Nanobody substitutions at the strand surface of a phytoplasma DUF2963 protein

A lysine projects from a loop of the DUF2963 domain-containing protein of Candidatus Phytoplasma solani, beside strands rich in aromatic and acidic residues. This site is the target of a 125-residue nanobody. All structures and binding effects described here come from computation rather than measurement.

Target sequence: MVRPLKTINNQRRIKKMQKAKEYQTINYQSDGKTINFIEEFDPSTDKPVKTTFYQSDGTTVDYISEFDPSTRKIVKVTNFQQDGTTVDSISDFDPSTGKKVKTINYRSDGTIIDIFNF

Starting nanobody: QVQLVESGGGLVQAGGSLRLACIASGRPFSKFVMAWFRQAPGKEREFVAAIRRYSEFVYYGESVKGRFTISRDNAKNTVYLQMNRLKPEDTAVYFCAADDFLPPYYLSADGFDFWGQGTQVTVSS

The predicted pose of the binder on its target:
């Protein structure tokens, strides 16, 4: 059985629902201070639209997941290289099934290494 | 494409240890989140452990936390599962899995695109 990561998020979400301009929650690493990931929500549905995952330092981006607002399925993942700013790959997903459709892999100079169609 | 081949399974007495290995070929191993799942007869695949590609974030299923350790060796394109203090309940086929990212809320088999064929672990009482 997998321990859910949502325990800390639930405590933070209660306060978020009372403020229209605070549409995000922060999940922390086990130290309770270093960011693991941040979720951004659609205020009308209270569902995730974007999640930013950080590396162990809590400040350098690892990857970003984006969700379709109507189906709430993942539609795009942008993976970054270890610098947190250079795109490593972009994966697109079918918004109706949540299945991966295409991945474009990049070199550090921004040129394409390959394209995988699923 | 990616191929994943597990090894290290076998028969062991309760309280014993095994070390599973999974060797990846194809796309660069360092770009993958790697995971272990297990499936006992008549049950769904159960998440065991995962390790993220850059920061060595490790995740464990509750039933194995404290007993199992996941690790990776990027130079050998290999992920390991060290299983200590094994119990009969750990008897299952263990599968290696890989994907480009690790969703935070569903460490389920549906989130992984690439799979090995599995290796049997049997723990006798």
């Amino acid at each position: 059985m997998v321990r859910p990561l949502k325990t800390i998020n639930n405590q933070r979400r209660i306060k978020k629902m009372q403020k229209a301009k605070e549409y995000q929650t922060i999940n922390y690493q086990s130290d309770g201070k270093t960011i693991n990931f941040i979720e951004e929500f659609d205020p009308s549905t209270d569902k995730p639209v974007k999640t930013t995952f950080y590396q162990s330092d809590g400040t350098t981006v690892d990857y970003i997941s984006e969700f379709d607002p109507s189906t709430r399925k993942i539609v795009k993942v942008t993976n970054f290289q270890q610098d947190g700013t250079t795109v490593d790959s972009i994966s697109d997903f079918d918004p109706s099934t949540g299945k991966k459709v295409k991945t474009i892999n990049y070199r550090s100079d921004g040129t394409i290494i390959d394209i995988f169609n699923f | 494409q990616v191929q994943l081949v597990e090894s290290g399974g076998g028969l062991v007495q309760a309280g014993g240890s095994l070390r599973l290995a999974c060797i990846a070929s194809g796309r660069p191993f360092s770009k993958f989140v790697m995971a272990w799942f297990r499936q006992a007869p008549g049950k769904e695949r159960e998440f065991v452990a995962a390790i993220r590609r850059y920061s060595e974030f490790v995740y464990y299923g509750e039933s194995v936390k404290g007993r199992f350790t996941i690790s990776r060796d990027n130079a050998k394109n290999t992920v390991y599962l060290q299983m200590n203090r094994l119990k009969p309940e750990d008897t299952a086929v263990y599968f290696c899995a890989a994907d480009d990212f690790l969703p935070p809320y569903y460490l389920s088999a549906d989130g992984f695109d690439f799979w090995g064929q599995g290796t049997q672990v049997t723990v006798s009482s």

Numbering is sequential along each chain and follows no antibody scheme. In the starting model, that lysine, K100, forms salt bridges with the binder's D99, D100 and D113. The binder's R52 and R53 pair with the target's D62, and R53 also reaches D88. The binder's F101 lies against the target's Y63, I74, V77 and F93. Every substitution is made in the binder, and each candidate derives from the working design, the best one so far.

1. K31R with L102I pushes predicted binding essentially nowhere. In CDR1, R31 retains the lysine's salt bridge to the target's D88 and adds a hydrogen bond to N105. In CDR3, the backbone hydrogen bond from L102 to the target's Y63 dwindles to a glancing contact with isoleucine. A gain may offset a loss, or neither may matter much. The starting sequence remains the working design.

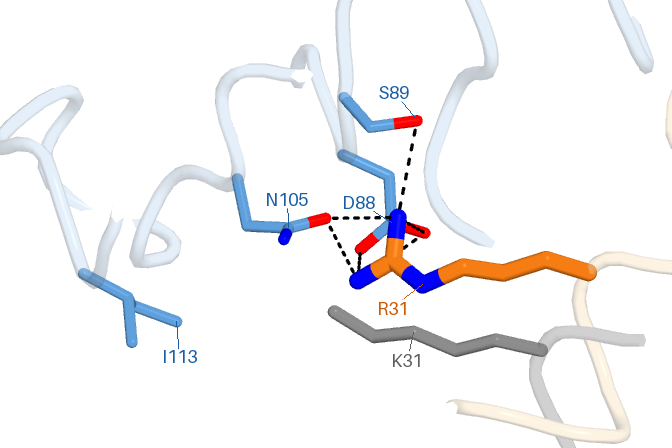
K31R near the target's D88 and N105, with the old side chain gray, the new one orange and target residues blue. Only one of the repeated predictions is pictured each time, with dashes for its possible hydrogen bonds; the description keeps to bonds found in a majority of the models.

2. In comparison to the working design, the binder carrying S55N, D99E and P103I shows little change in predicted affinity. Glutamate preserves the salt bridge from position 99 to the target's K100, so this pairing seems to tolerate a longer acid. N55 in CDR2 gives up the serine's contact with the target's S56, while I103 in CDR3 finds one with the target's F67. None of these substitutions is kept.

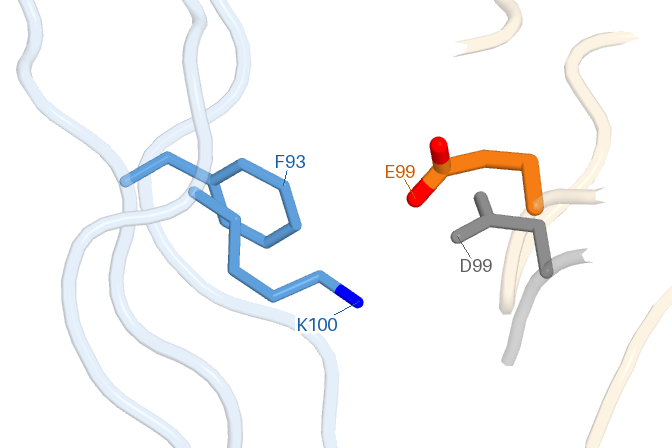
D99E beside the target's K100 and F93.

3. Through Y54F and Y105F the binder sheds two hydroxyl groups, and its predicted affinity rises. The binder's Y54 only skims the target, whereas F54 settles against the target's Q55, Q81 and Q82. A ring without a hydroxyl may fit more easily against these glutamine side chains. Position 105 in CDR3 has no persistent contact before or after, and the backbone of the binder's D100 gains a hydrogen bond to the target's N79. The contacts point toward F54, although its effect is not isolated. Both substitutions enter the working design.

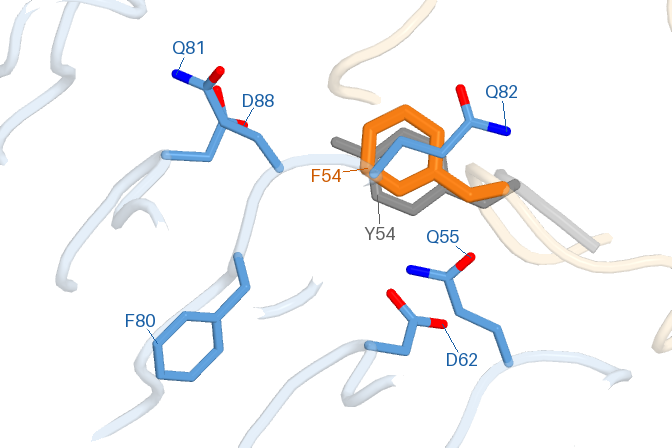
Y54F among the target's Q55, Q81 and Q82.

4. R27K with F101V is a probable impairment to binding, according to the prediction. Beforehand, R27 in CDR1 merely brushes the target's N105 and F116, while F101 covers the hydrophobic patch of Y63, I74, V77 and F93. The candidate cannot be placed reliably on the target, so its contacts are unknown. Loss of the large ring is the likelier cause, and the pair is discarded.

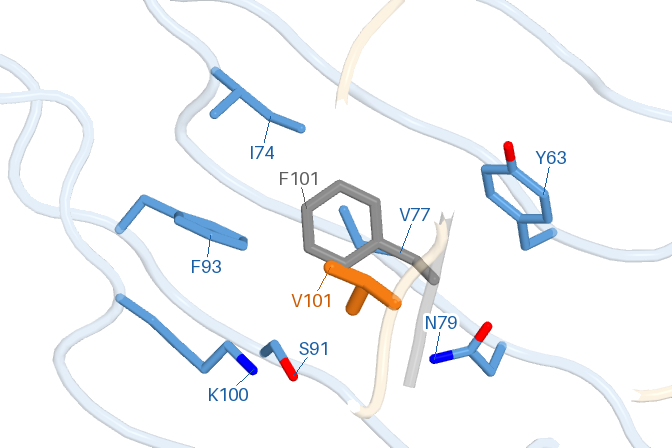
F101V at the target's Y63, I74, V77 and F93.

5. Introducing E56G, F57I and D99N is expected to raise binding to the target. In CDR2, glycine removes an acid that only grazes the target's S56, and I57 keeps the phenylalanine's contacts with the target's Q29 and N36. N99 exchanges a salt bridge to the target's K100 for a hydrogen bond. Shedding two negative charges may suit a site with several aspartates of its own, but the contacts alone do not explain the gain. All three are carried forward.

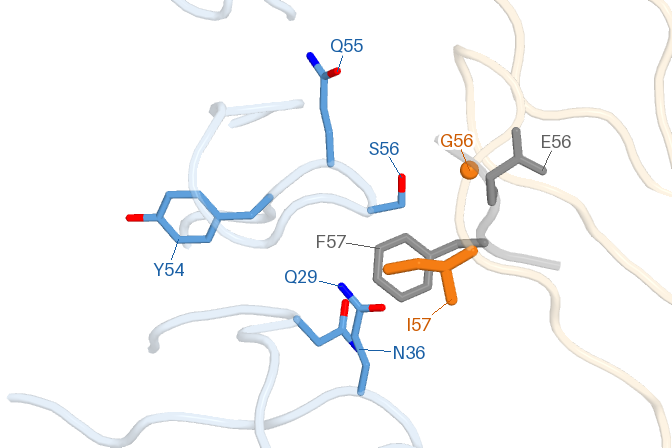
F57I and E56G near the target's Q29, N36 and S56.

6. The modelled affinity of the V33A and P103N variant rises above that of the working design. Position 33 in CDR1 makes no lasting target contact in either form. N103 meets the target's I74, which the proline did not, and the binder's P104 moves from I74 to the target's F53. The binder's R27 gains a salt bridge to the target's D114 and its D100 a hydrogen bond to S91, while its K31 rests less closely on D88. These scattered changes suggest that the loops reseat, perhaps because removing a proline frees the CDR3 backbone. This candidate becomes the working design.

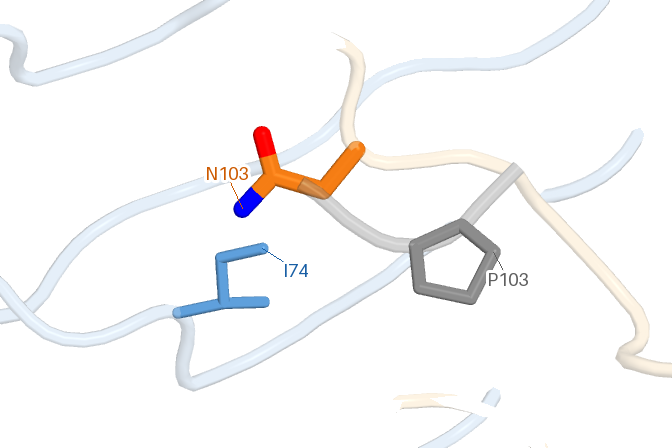
P103N next to the target's I74.

7. F101V with D110Y pushes predicted binding sharply downward. Valine still touches the target's Y63 and V77 but no longer reaches I74 or F93. In CDR3, D110 has only a faint contact with the target's K99, and Y110 has no stable partner. The binder shifts, losing the salt bridge from R27 to the target's D114 and the contact of I57 with the target's N36. Valine appears too small to span the hydrophobic patch, though Y110 may contribute to the loss. Neither is retained.

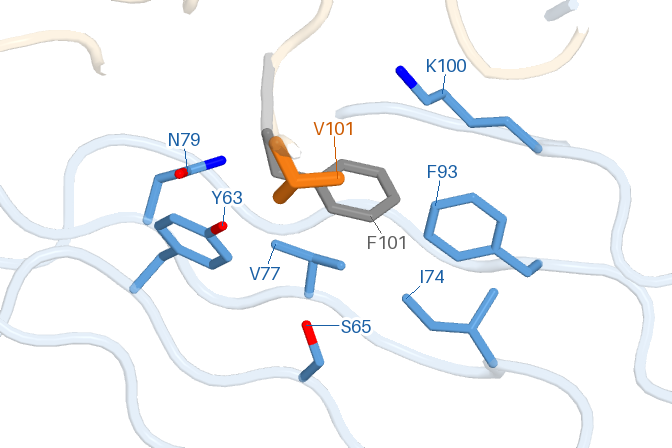
F101V facing the target's Y63, I74, V77 and F93.

8. Compared with the working design, the binder carrying F54P and F101D shows a large loss of predicted affinity. The substitutions remove one ring from the target's Q55, D62, Q81 and Q82 and another from its hydrophobic patch. No trustworthy bound arrangement emerges, so any explanation rests on chemistry. Aspartate would be costly to bury against nonpolar side chains, and proline would constrain CDR2 while offering less surface. The working design stands.

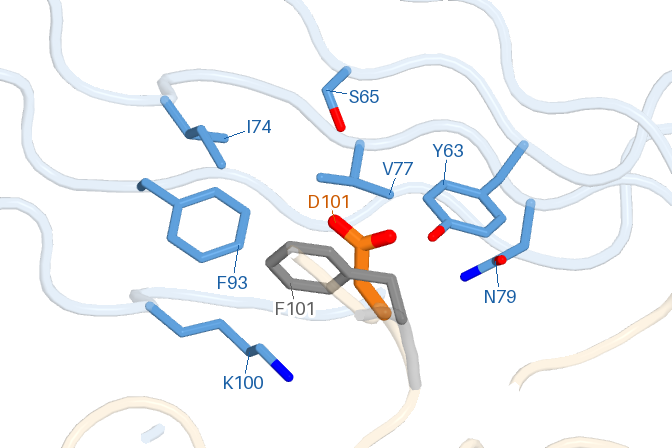
F101D near the target's Y63, V77 and F93, with the variant laid onto the earlier design's pose.

9. With R27N, D100P and L102Y, the binder's computed affinity falls steeply. N27 loses the salt bridge to the target's D114. The binder's D100 hydrogen bonds to the target's N79 through its backbone and to S91, and it also pairs with K100, whereas P100 retains only marginal contact. Y102 preserves the backbone bond to the target's Y63. Proline, which lacks both a backbone NH and a polar side chain, is the most plausible source of the damage. The candidate is set aside.

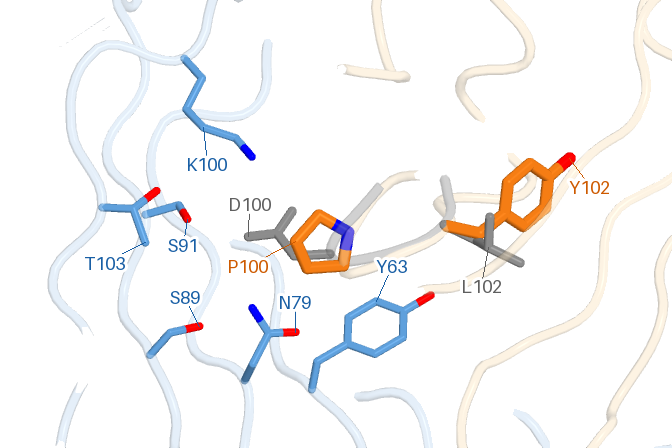
D100P and L102Y with the target's Y63, N79, S91 and K100.

10. For R27K, F54P and F105L, the prediction is a severe impairment of binding. K27 maintains the salt bridge to the target's D114. P54, however, leaves the target's glutamines and scarcely reaches D62, and the neighbouring R53 loses its hydrogen bond to the D62 backbone. F105 by now rests against the target's F37 and E39, of which leucine keeps only F37. Both candidates containing P54 fare badly, suggesting that the ring at 54 supplies contact and helps position R53. Nothing is carried forward.

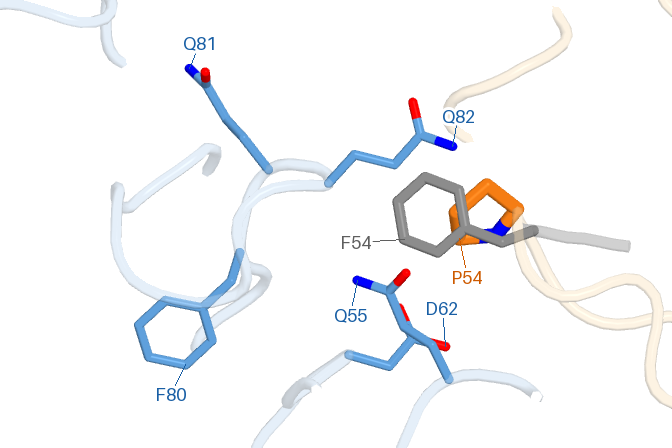
F54P beside the target's Q55, D62, Q81 and Q82.

11. Introducing R27Y and Y59S is predicted to leave binding roughly intact. Y27 trades the salt bridge with the target's D114 for a hydrogen bond to N105, and S59 in CDR2 loses the tyrosine's hydrogen bond to the target's N36. The binder's I57 moves from N36 to the target's Q55, and its Q1 leaves the target's F116. The R27 salt bridge and the Y59 hydrogen bond both seem dispensable, which also makes R27N a less likely culprit in candidate 9. The working design is unchanged.

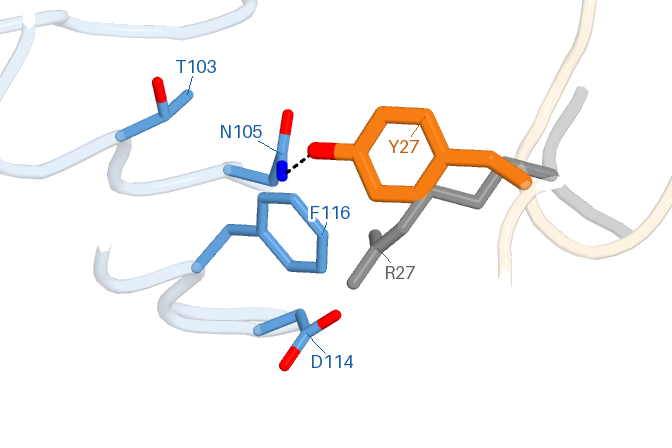
R27Y near the target's N105, D114 and F116.

12. The predicted affinity of the G56D and I57N variant sinks below that of the working design. D56 gains a hydrogen bond to the target's S56, but N57 keeps little of the isoleucine's contact with the target's Q29, N36 and S56. The binder's R52 also loses its packing against the target's Y63, while its K31 returns to rest on D88. Nonpolar bulk at 57 may be worth more than the new bond, and restoring an acid at 56 may carry its own cost. The pair is dropped.

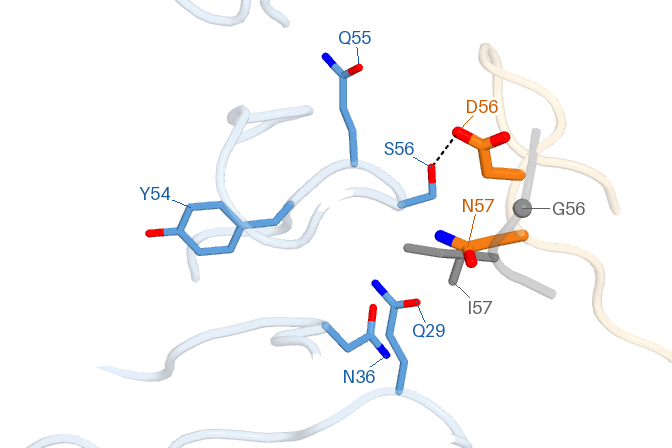
I57N and G56D near the target's Q29, N36 and S56.

13. Together, R53M, D110Y and D113E push modelled binding far downward. R53 forms salt bridges to the target's D62 and D88, hydrogen bonds to the backbones of D62 and F80, and lies along N79. Uncharged methionine maintains none of this. E113 still pairs with the target's K100 but loses the contact with F118, and Y110 again finds no partner. Loss of the arginine network is the likeliest explanation, although D110Y appears in both this candidate and candidate 7 and cannot be cleared. All three are rejected.

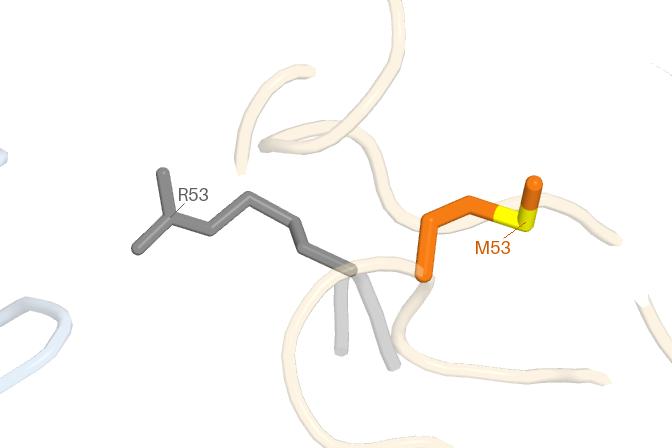
R53M, with the old binder laid onto the new pose and no target residue close enough to be drawn.

14. Relative to the working design, the binder carrying F101L and D113S shows a steep loss of computed affinity. Leucine reaches the target's V77 and F93 but misses Y63 and I74, and S113 abandons the target's K100 and F118. The binder's N99 also loses its hydrogen bond to K100, and its D100 loses the backbone bond to N79. CDR3 appears to loosen at both the hydrophobic patch and the lysine, so the cost cannot be assigned to either substitution. Neither is kept.

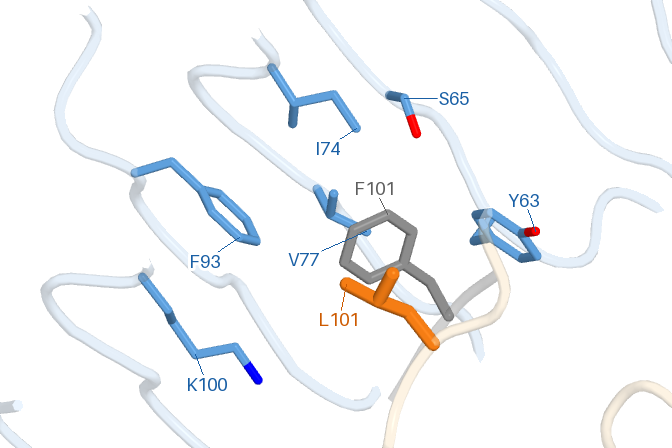
F101L against the target's Y63, I74, V77 and F93.

15. Y59L and D100N modify the binder next, and its predicted affinity rises. L59 gives up the hydrogen bond to the target's N36, as serine did in candidate 11. N100 preserves the bonds to the target's N79 and S91 and replaces the salt bridge to K100 with a hydrogen bond. An amide may be cheaper to bury than a carboxylate, particularly while the binder's D113 still balances the lysine. No new partner accounts for the gain, and both substitutions join the working design.

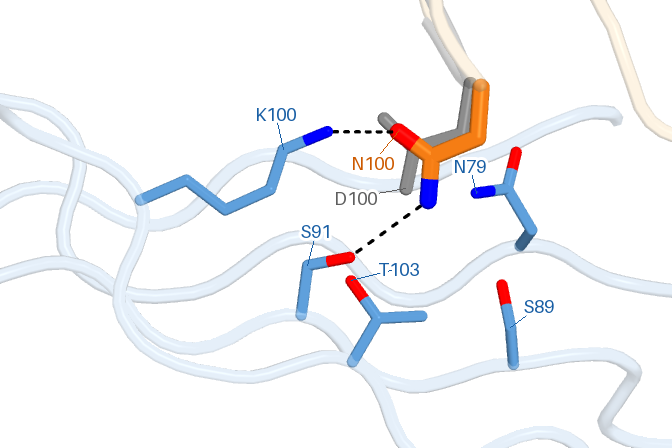
D100N among the target's N79, S91 and K100.

16. R53F, I57L and N103W amount to a major impairment of predicted binding. In the working design, R53 engages the target's D62, N79, F80 and D88, I57 touches Q29, and N103 only skirts I74. The candidate yields no dependable placement, so no new contacts can be described. Phenylalanine cannot reproduce the arginine's polar bonds, consistent with the result for methionine, though the bulky W103 or L57 may also interfere. The candidate is discarded.

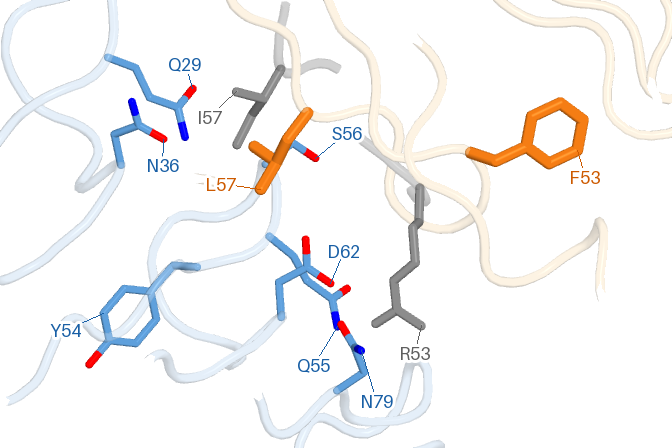
I57L and R53F near the target's Q29, N36, D62 and N79.

The best design overall is candidate 15, which carries V33A, Y54F, E56G, F57I, Y59L, D99N, D100N, P103N and Y105F. Its predicted binding is far better than that of the starting nanobody, and its interface is modelled with confidence.

Final sequence: QVQLVESGGGLVQAGGSLRLACIASGRPFSKFAMAWFRQAPGKEREFVAAIRRFSGIVLYGESVKGRFTISRDNAKNTVYLQMNRLKPEDTAVYFCAANNFLNPFYLSADGFDFWGQGTQVTVSS

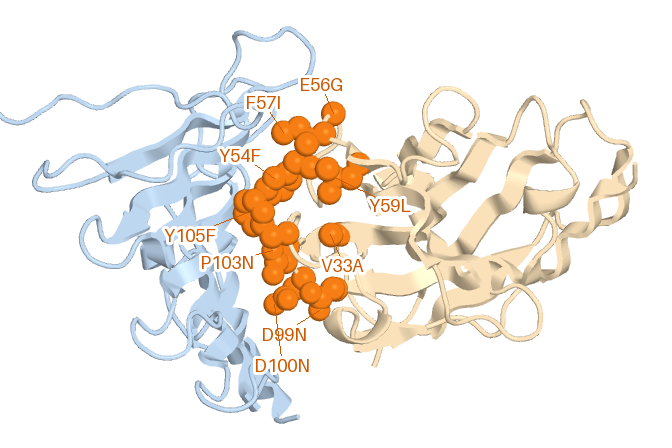
The whole final complex, with the target pale blue, the binder pale orange and side chains that differ from the start shown as orange spheres.

Although every candidate combines substitutions, the predictions consistently favor an interface built on the binder's CDR2 and CDR3. They favor arginine at 53 for the target's D62 and D88, alongside R52, which also pairs with D62 but is never varied. They favor phenylalanine at 101 over the target's Y63, V77 and F93, at 54 against its glutamines, and at 105 against its F37 and E39. A nonpolar residue such as isoleucine suits 57. Around the target's K100, the preferred arrangement is an acid at 113 with neutral hydrogen-bonding amides at 99 and 100. Positions 27, 31 and 59 appear more permissive. The predictions argue against smaller or charged residues at 101, nonpolar residues at 53, proline at 54 or 100 and, more tentatively, an acid at 56.